The target here is a DUF6894 family protein from Chelativorans sp., and the binder is a nanobody. The site it must cover poses a mixed chemical problem. Strand residues F6, L8, M18 and M56 offer greasy surface, and M41 adds more from a neighboring helix. Around them sit acids (D11, D19, E20, E33, E40, D44) and a few bases (K13, R36, R43). A binder has to cover the grease without stranding charges, its own or the target's.

Target sequence: MPFYRFHLKPDQKLPHCMDEEVLLPNTEAALKEATRTCGEMIRDIDGLPLGCEWRMEVADEEGPIFAITVGAKQMRWASR

Starting nanobody sequence: EVQLVESGGGLVQAGGSLRLSCVASGITHDRGMRAWYRQPPGNERDWVATIIGSLTFYADSVKGRFTVSRDNAKNTLYLQMNSLEPEDTATYYCWDFKHDIWGQGTLVTVSS

The predicted pose of the binder on its target:
């Protein structure tokens, strides 16, 4: 069963990197775990800051495989 | 009202083990981000460990020695500390990401 390294990069609310190696059966399982974890973080944020983003990067022993980036983007100024 | 209360600190000899507890009241989010931090005497607060959903993350200085876990039935976050060293002496704080709240801390003293 391969190891997957989950890496959370710092931003204003998360001032330090976090890394952990996890045993998972395949990349699909790693993507599901990363998705679920990002979802837990989003649920607990009381309004995403516009123009900021965070990123969870997942790698195996050959290097990075995928990343999930979460952010909110202002498209126009709202008058109200 | 949301509150965090740490307990389980004390005096332990080097090489020993200790389990810290952080009881939450007013919250039951069993998959949310919670963390342990510590403040050594005369130093700044340092990150120790974080749990988010089923993932756990550790500072390099504690990897292999410390384990963070939670018991949702008791609304309690744990830090199991093994192979303690004098450098682990600090006040340990529990932190909840969603509410941005801290406990009052529990003192751990590791003697040589």

Both chains are numbered sequentially from their first residue, so the nanobody numbers follow no antibody scheme. Structures and outcomes alike are computed: each effect is a structure prediction model's judgment of the interface, and no experiment has confirmed any of them.

In the starting model, the nanobody's CDR1 places R31 in a salt bridge with the target's E40 and M33 against L14. From CDR2, I52 covers T37 and M41, L55 covers F6, E33 and T37, and F57 lies over M18, D19 and E20. From CDR3, F97 meets K13, D44 and I45, while K98 lies against D44. Framework residues Y37 and W47 reach H16.

Trial 1 pairs two swaps in the nanobody, G32S in CDR1 and F97L in CDR3. G32 has only slight contact with the target's E40 and D44, whereas F97 spreads over K13, D44 and I45. The pair is disfavored by the calculation, by a plain margin, and the starting design stands. L97 keeps only K13, and S32 still makes only slight contact, now with R43 and D44. Y37 also loses its hydrogen bond to H16. A likely reason is that leucine lacks the flat aromatic face that phenylalanine offers, though G32S may contribute.

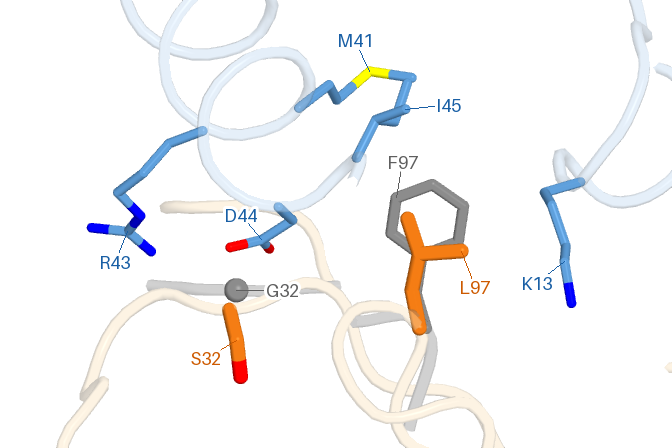
G32S and F97L in the nanobody, near the target's K13, M41, R43, D44 and I45, with old side chains in gray, new ones in orange and target residues in blue. The close-ups each come from a single predicted structure, whose polar contacts are dashed; some don't hold up in repeat predictions, and the text doesn't count them.

Trial 2 returns to the starting design and makes three swaps: G32A, S54Y and K98P. G32 sits lightly near the target's E40 and D44, S54 hydrogen-bonds to E33, and K98 lies along D44. The combination is predicted to be strongly damaging and is dropped. The model gives no dependable placement for the new residues, so their contacts cannot be read. One plausible factor is that proline removes the lysine's positive charge beside acidic D44, but the three swaps cannot be separated.

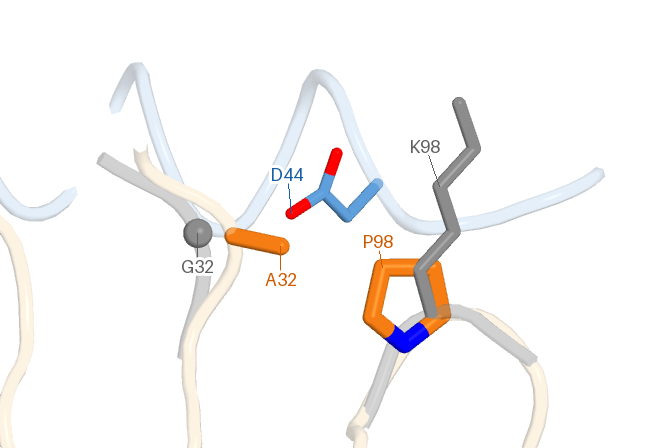
G32A and K98P laid onto the earlier design's pose, near the target's D44.

Trial 3 tests M33V with K98N, again on the starting design. M33 rests on the target's L14, and K98 on D44. The predicted effect is negative, clearly but not drastically, and neither swap is kept. N98 still lies against D44, while V33 leaves L14 for faint contact with M41 and D44. R31 loses its salt bridge with E40, even as S54 gains a hydrogen bond to R36. The shorter valine probably fills less of the greasy space than methionine does, although K98N also gives up a charge.

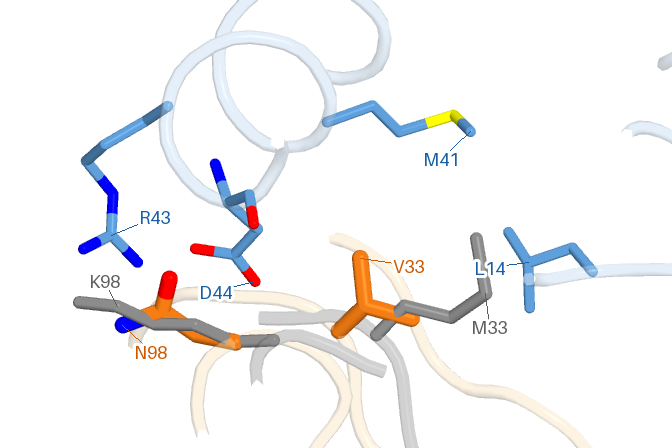
M33V and K98N in the nanobody, near the target's L14, M41, R43 and D44.

Trial 4 changes three neighbors in CDR2: L55I, F57V and Y58Q. L55 covers the target's F6, E33 and T37, F57 lies over M18, D19 and E20, and Y58 grazes E20. The calculation forecasts a large loss, so the starting design remains the best. No new contact can be read with confidence. Valine is much smaller than phenylalanine and has no ring, which may leave M18 poorly covered, but the other two swaps could share the blame.

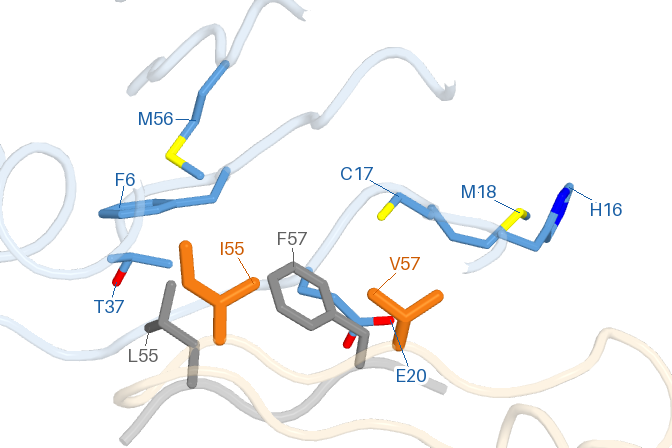
L55I and F57V in the nanobody, near the target's F6, H16, C17, M18, E20, T37 and M56.

Trial 5 combines T50S and T56K in CDR2 with F97Y in CDR3. T50 touches the target's M18, T56 grazes E20, and F97 meets K13, D44 and I45. This set is favored by the calculation, a plain gain, and all three swaps carry forward into a new best design so far. Y97 now hydrogen-bonds to D11 and lies against D11, K13 and M41, and its backbone bonds to K13. S50 and K56 keep the contacts of the residues they replace. Tyrosine plausibly helps by keeping the ring while adding a polar group that can meet D11, though the swaps were not tested apart.

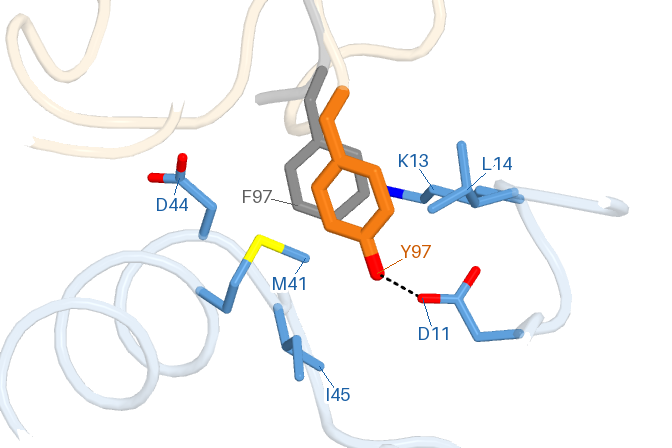
F97Y in the nanobody, near the target's D11, K13, L14, M41, D44 and I45.

Trial 6 builds on that design with F57Y and Y97R. F57 now covers the target's F6, L8, M18, D19 and E20, and Y97 has the D11, K13 and M41 contacts just described. A large predicted loss follows, and both swaps are discarded. The model does not place either new side chain reliably. Arginine gives up the aromatic ring at 97 and brings a positive charge near K13, a possible cause, but F57Y cannot be excluded.

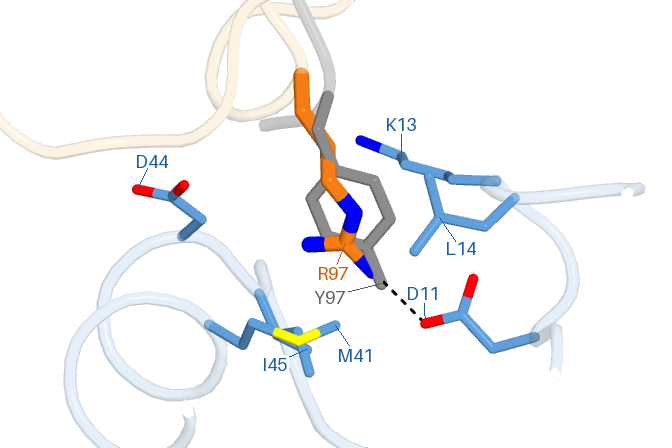
Y97R in the nanobody, near the target's D11, K13, L14, M41, D44 and I45.

Trial 7 applies M33A and L55N to the best design so far. M33 now touches the target's L14, M18 and M41, and L55 covers F6, E33 and T37. The two swaps together are predicted to be highly damaging, and the design reverts. Their new contacts are unresolved. Both swaps reduce greasy surface, alanine by being small and asparagine by being polar, which may leave the target's methionines and F6 less well covered.

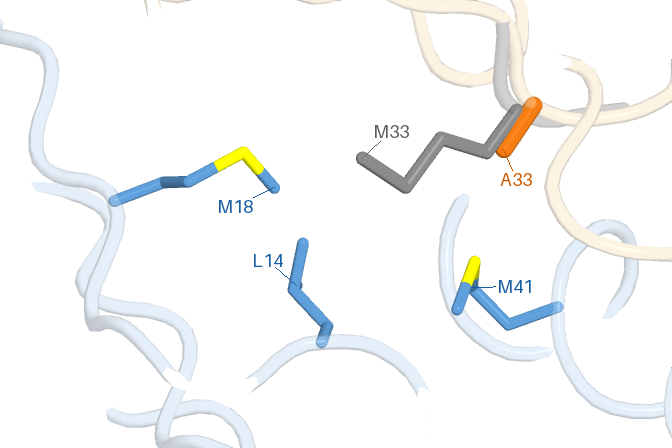
M33A laid onto the earlier design's pose, near the target's L14, M18 and M41.

Trial 8 brings in H29Y, G53M and K98Y. H29 hydrogen-bonds to the target's E40, R43 and D44, G53 lies close to E40 with little contact, and K98 lies against D44 while its backbone bonds to K13. The calculation turns sharply against the trio, which is not kept. Y98 holds the old contacts and adds D46, and M53 reaches R36 and E40, but Y29 retains only R43. Losing histidine's polar contacts with E40 and D44 is a reasonable suspect; contact gained elsewhere does not make up for it in the prediction.

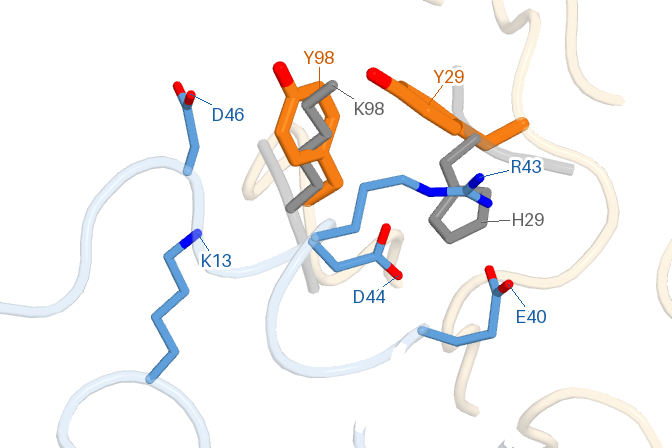
H29Y and K98Y in the nanobody, near the target's K13, E40, R43, D44 and D46.

Trial 9 swaps H29K, R31K and I52Y into the best design so far. H29 bonds with the target's E40, R43 and D44, R31 forms a salt bridge with E40, and I52 sits on T37 and M41. The predicted effect is strongly negative, and none of the three is retained. No new placement is trustworthy. Charge alone does not explain the result, since lysine keeps R31's positive charge; the bulkier, more polar tyrosine may suit the I52 pocket poorly.

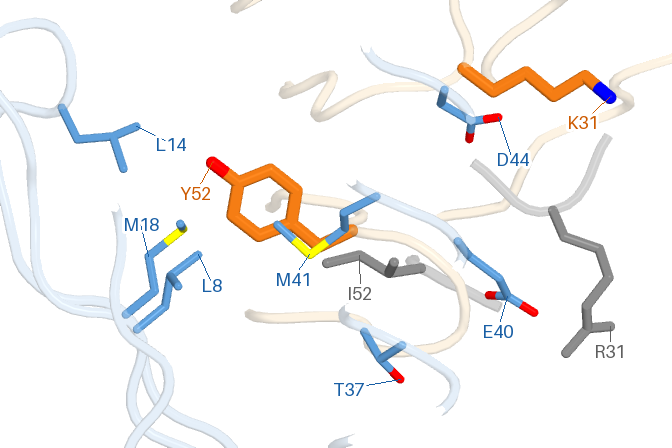
R31K and I52Y in the nanobody, near the target's L8, L14, M18, T37, E40, M41 and D44.

Trial 10 stays in CDR2 with S50T, which restores the starting residue, plus S54H and L55S. S50 touches the target's M18, S54 has slight contact with E33, and L55 covers F6, E33 and T37. Heavily disfavored, the set is abandoned. T50 still meets M18, and H54 shifts to faint contact with R36. S55 hydrogen-bonds to E33 and T37 but no longer covers F6. Trading a greasy side chain for a small polar one is the likeliest weakness, though the trial does not isolate it.

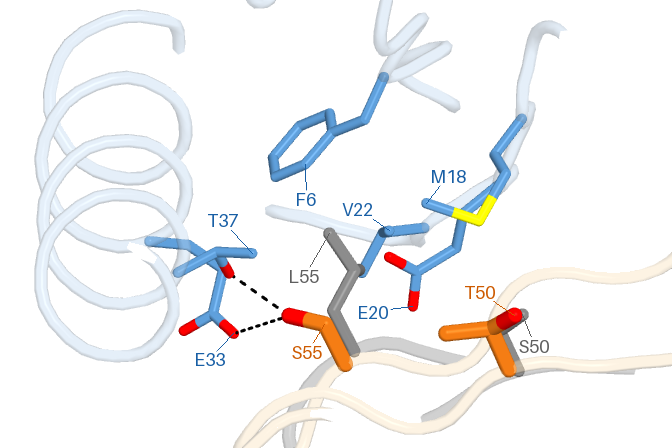
S50T and L55S in the nanobody, near the target's F6, M18, E20, V22, E33 and T37.

Trial 11 makes F57L, Y97N and K98H together. F57 spans the target's F6, L8, M18, D19 and E20, Y97 holds D11, K13 and M41, and K98 touches D44. A steep loss is predicted, and the best design so far is unchanged. The new contacts cannot be read. Two aromatic rings disappear at once, at 57 and 97, which may well cost coverage, but the swaps cannot be ranked against one another.

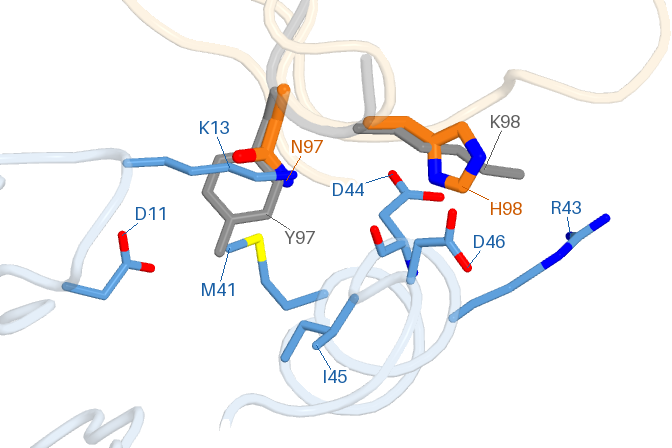
Y97N and K98H laid onto the earlier design's pose, near the target's D11, K13, M41, R43, D44, I45 and D46.

Trial 12 takes up G32N, S54Y and Y97A. G32 makes slight contact with the target's D44, S54 with E33, and Y97 has its full set of contacts with D11, K13 and M41. The trio is predicted to be severely damaging and is set aside, again without a dependable pose for the new residues. Alanine has neither tyrosine's ring nor its polar group, a probable contributor.

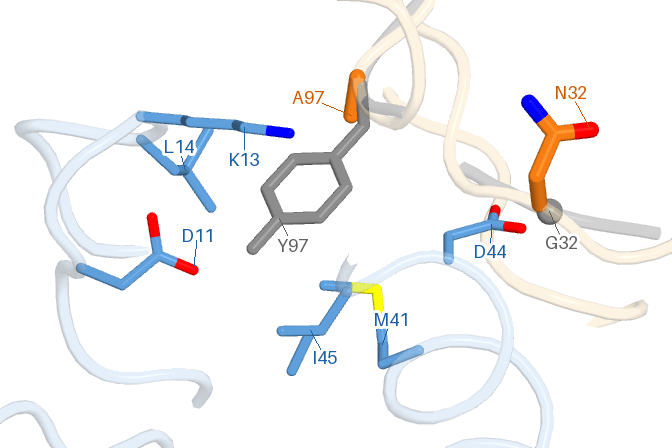
G32N and Y97A laid onto the earlier design's pose, near the target's D11, K13, L14, M41, D44 and I45.

Trial 13 makes two adjacent CDR2 swaps, F57W and Y58H. F57 covers the target's F6, L8, M18, D19 and E20, and Y58 lightly touches D19 and E20. The pair is predicted to be advantageous, by a plain margin, and both swaps join the best design so far. The W57 side chain hydrogen-bonds to the backbone of F6 and covers M18, D19, E20 and M56. The backbone of H58 bonds to E20, and framework K63 reaches the backbone of D19. Tryptophan keeps an aromatic surface and can also hydrogen-bond, which may help, but credit cannot be divided between the two.

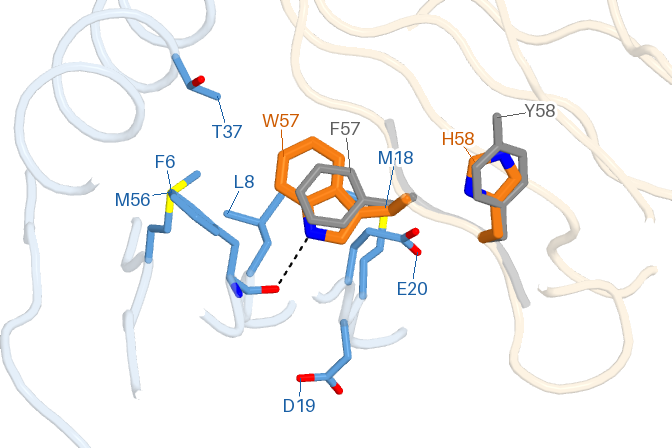
F57W and Y58H in the nanobody, near the target's F6, L8, M18, D19, E20, T37 and M56.

Trial 14 introduces charge through I52E, H58K and W95D. I52 lies on the target's T37 and M41, the backbone of H58 bonds to E20, and W95 covers K13. The prediction is a large loss, and all three swaps are dropped with no readable contacts. Glutamate replaces a greasy residue beside M41 and brings a negative charge near E40, which is a plausible liability.

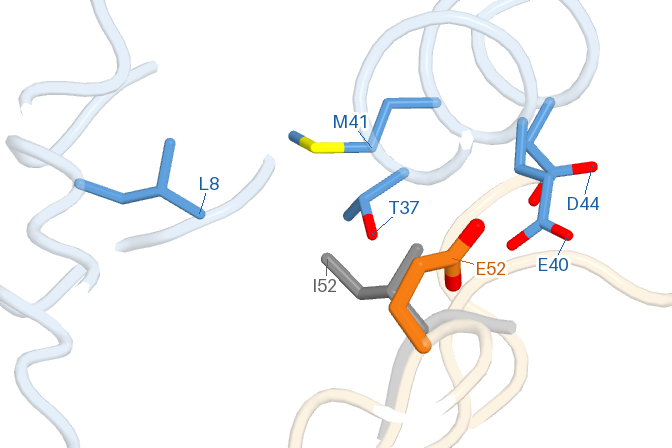
I52E in the nanobody, near the target's L8, T37, E40, M41 and D44.

Trial 15 tests W57Q with K98M. W57 covers the target's M18, D19, E20 and M56 and bonds to the backbone of F6, while K98 lies against D44. The calculation strongly disfavors the pair, so W57 and K98 stay. The replacements have no settled placement. Glutamine can still hydrogen-bond but has no ring, and methionine cannot offer D44 a positive charge; either change could matter.

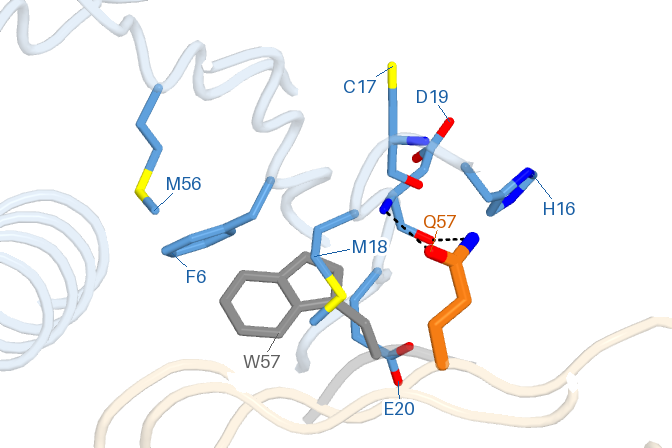
W57Q in the nanobody, near the target's F6, H16, C17, M18, D19, E20 and M56.

Trial 16 sets R31K, S50R and I52L on the best design so far. R31 pairs with the target's E40, S50 touches M18, and I52 lies on T37 and M41. The predicted effect is negative and large, and the design reverts. K31 still touches E40 without the salt bridge. The R50 side chain bonds to the backbone of H16, and L52 keeps T37 and M41 while adding E40. Meanwhile M33 loses M18 and M41, and Y37 loses its bond to H16. Bulky, charged arginine in serine's place may disturb these neighbors.

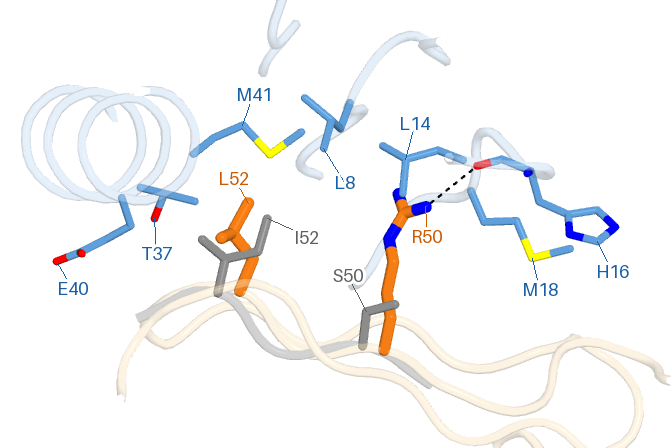
S50R and I52L in the nanobody, near the target's L8, L14, H16, M18, T37, E40 and M41.

Trial 17 combines G32R, W57L and Y97H. G32 sits lightly by the target's E40 and D44, W57 covers M18, D19, E20 and M56, and Y97 holds D11, K13 and M41. The outcome is a heavy predicted loss, and nothing carries over. The new contacts are undefined. Leucine is greasy but not aromatic, so losing the ring at 57 is one candidate cause among three swaps.

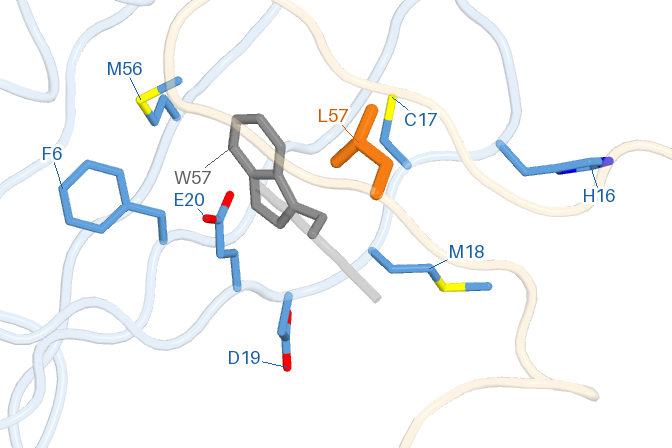
W57L in the nanobody, near the target's F6, H16, C17, M18, D19, E20 and M56.

Trial 18 alters CDR2 with S50R, G53L and L55K. S50 touches the target's M18, G53 lies near E40, and L55 covers F6, E33 and T37. Taken together, they are predicted to be very damaging, and the best design so far holds. No contact is resolved. Lysine at 55 could attract E33, yet it puts a charge where leucine covers F6, a likely drawback.

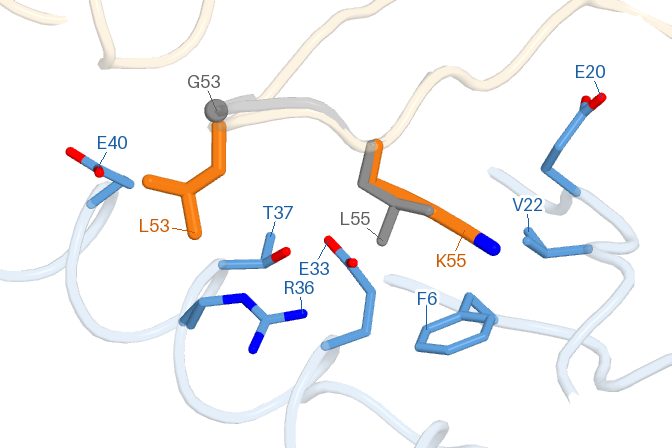
G53L and L55K laid onto the earlier design's pose, near the target's F6, E20, V22, E33, R36, T37 and E40.

Trial 19 makes D30E in CDR1, K56T and W57F, the last two restoring starting residues. D30 lies near the target's D44, an unfavorable pairing of like charges, K56 grazes E20, and W57 covers M18, D19, E20 and M56 while bonding to the backbone of F6. The calculation favors the set by a plain margin, and all three swaps are kept. E30 has no steady target contact, T56 still grazes E20, and F57 covers F6, M18, D19 and E20. Easing the clash near D44 may help, but contacts are also lost, including L55's with E33, so they do not fully explain the gain.

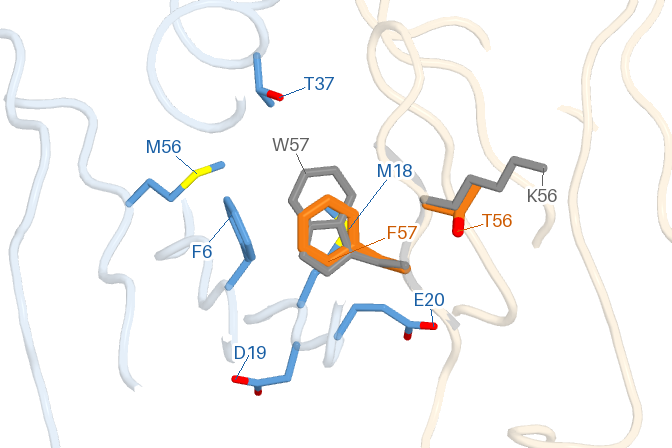
K56T and W57F in the nanobody, near the target's F6, M18, D19, E20, T37 and M56.

The best design overall is the one from trial 19, predicted to be far better than the start. It differs from the starting nanobody by D30E, T50S, Y58H and F97Y.

Final nanobody sequence: EVQLVESGGGLVQAGGSLRLSCVASGITHERGMRAWYRQPPGNERDWVASIIGSLTFHADSVKGRFTVSRDNAKNTLYLQMNSLEPEDTATYYCWDYKHDIWGQGTLVTVSS

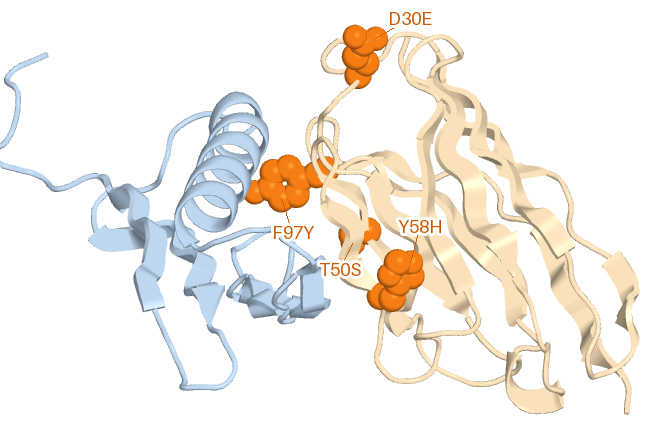
The whole final complex, with the target in pale blue, the nanobody in pale orange and the side chains that differ from the start as orange spheres.

What the predictions favor is a binder that matches this site's mixture. Position 97 wants tyrosine, whose ring and polar group meet the target's D11, K13 and M41; leucine, arginine, asparagine, alanine and histidine all appear in losing sets. Position 57 wants a large aromatic, phenylalanine or tryptophan, over M18, D19 and E20; valine, leucine and glutamine fare badly, and tyrosine does too, though only alongside Y97R. Greasy residues suit the middle of the site: M33 against L14, M18 and M41, I52 on T37 and M41, and L55 on F6 and T37. Even close relatives there, such as valine at 33, isoleucine at 55 and leucine at 52, appear only in losing sets.

At the charged edge, the predictions support keeping H29 and R31 near E40 and D44, and K98 beside D44. Position 50 seems to want something small, since arginine loses there twice, while position 56 appears in gains as both lysine and threonine and so looks permissive. The things to avoid are lost rings at 57 and 97, and polar or charged side chains where grease is covered. Most swaps were tried in company, so these are patterns to test one at a time, not settled rules.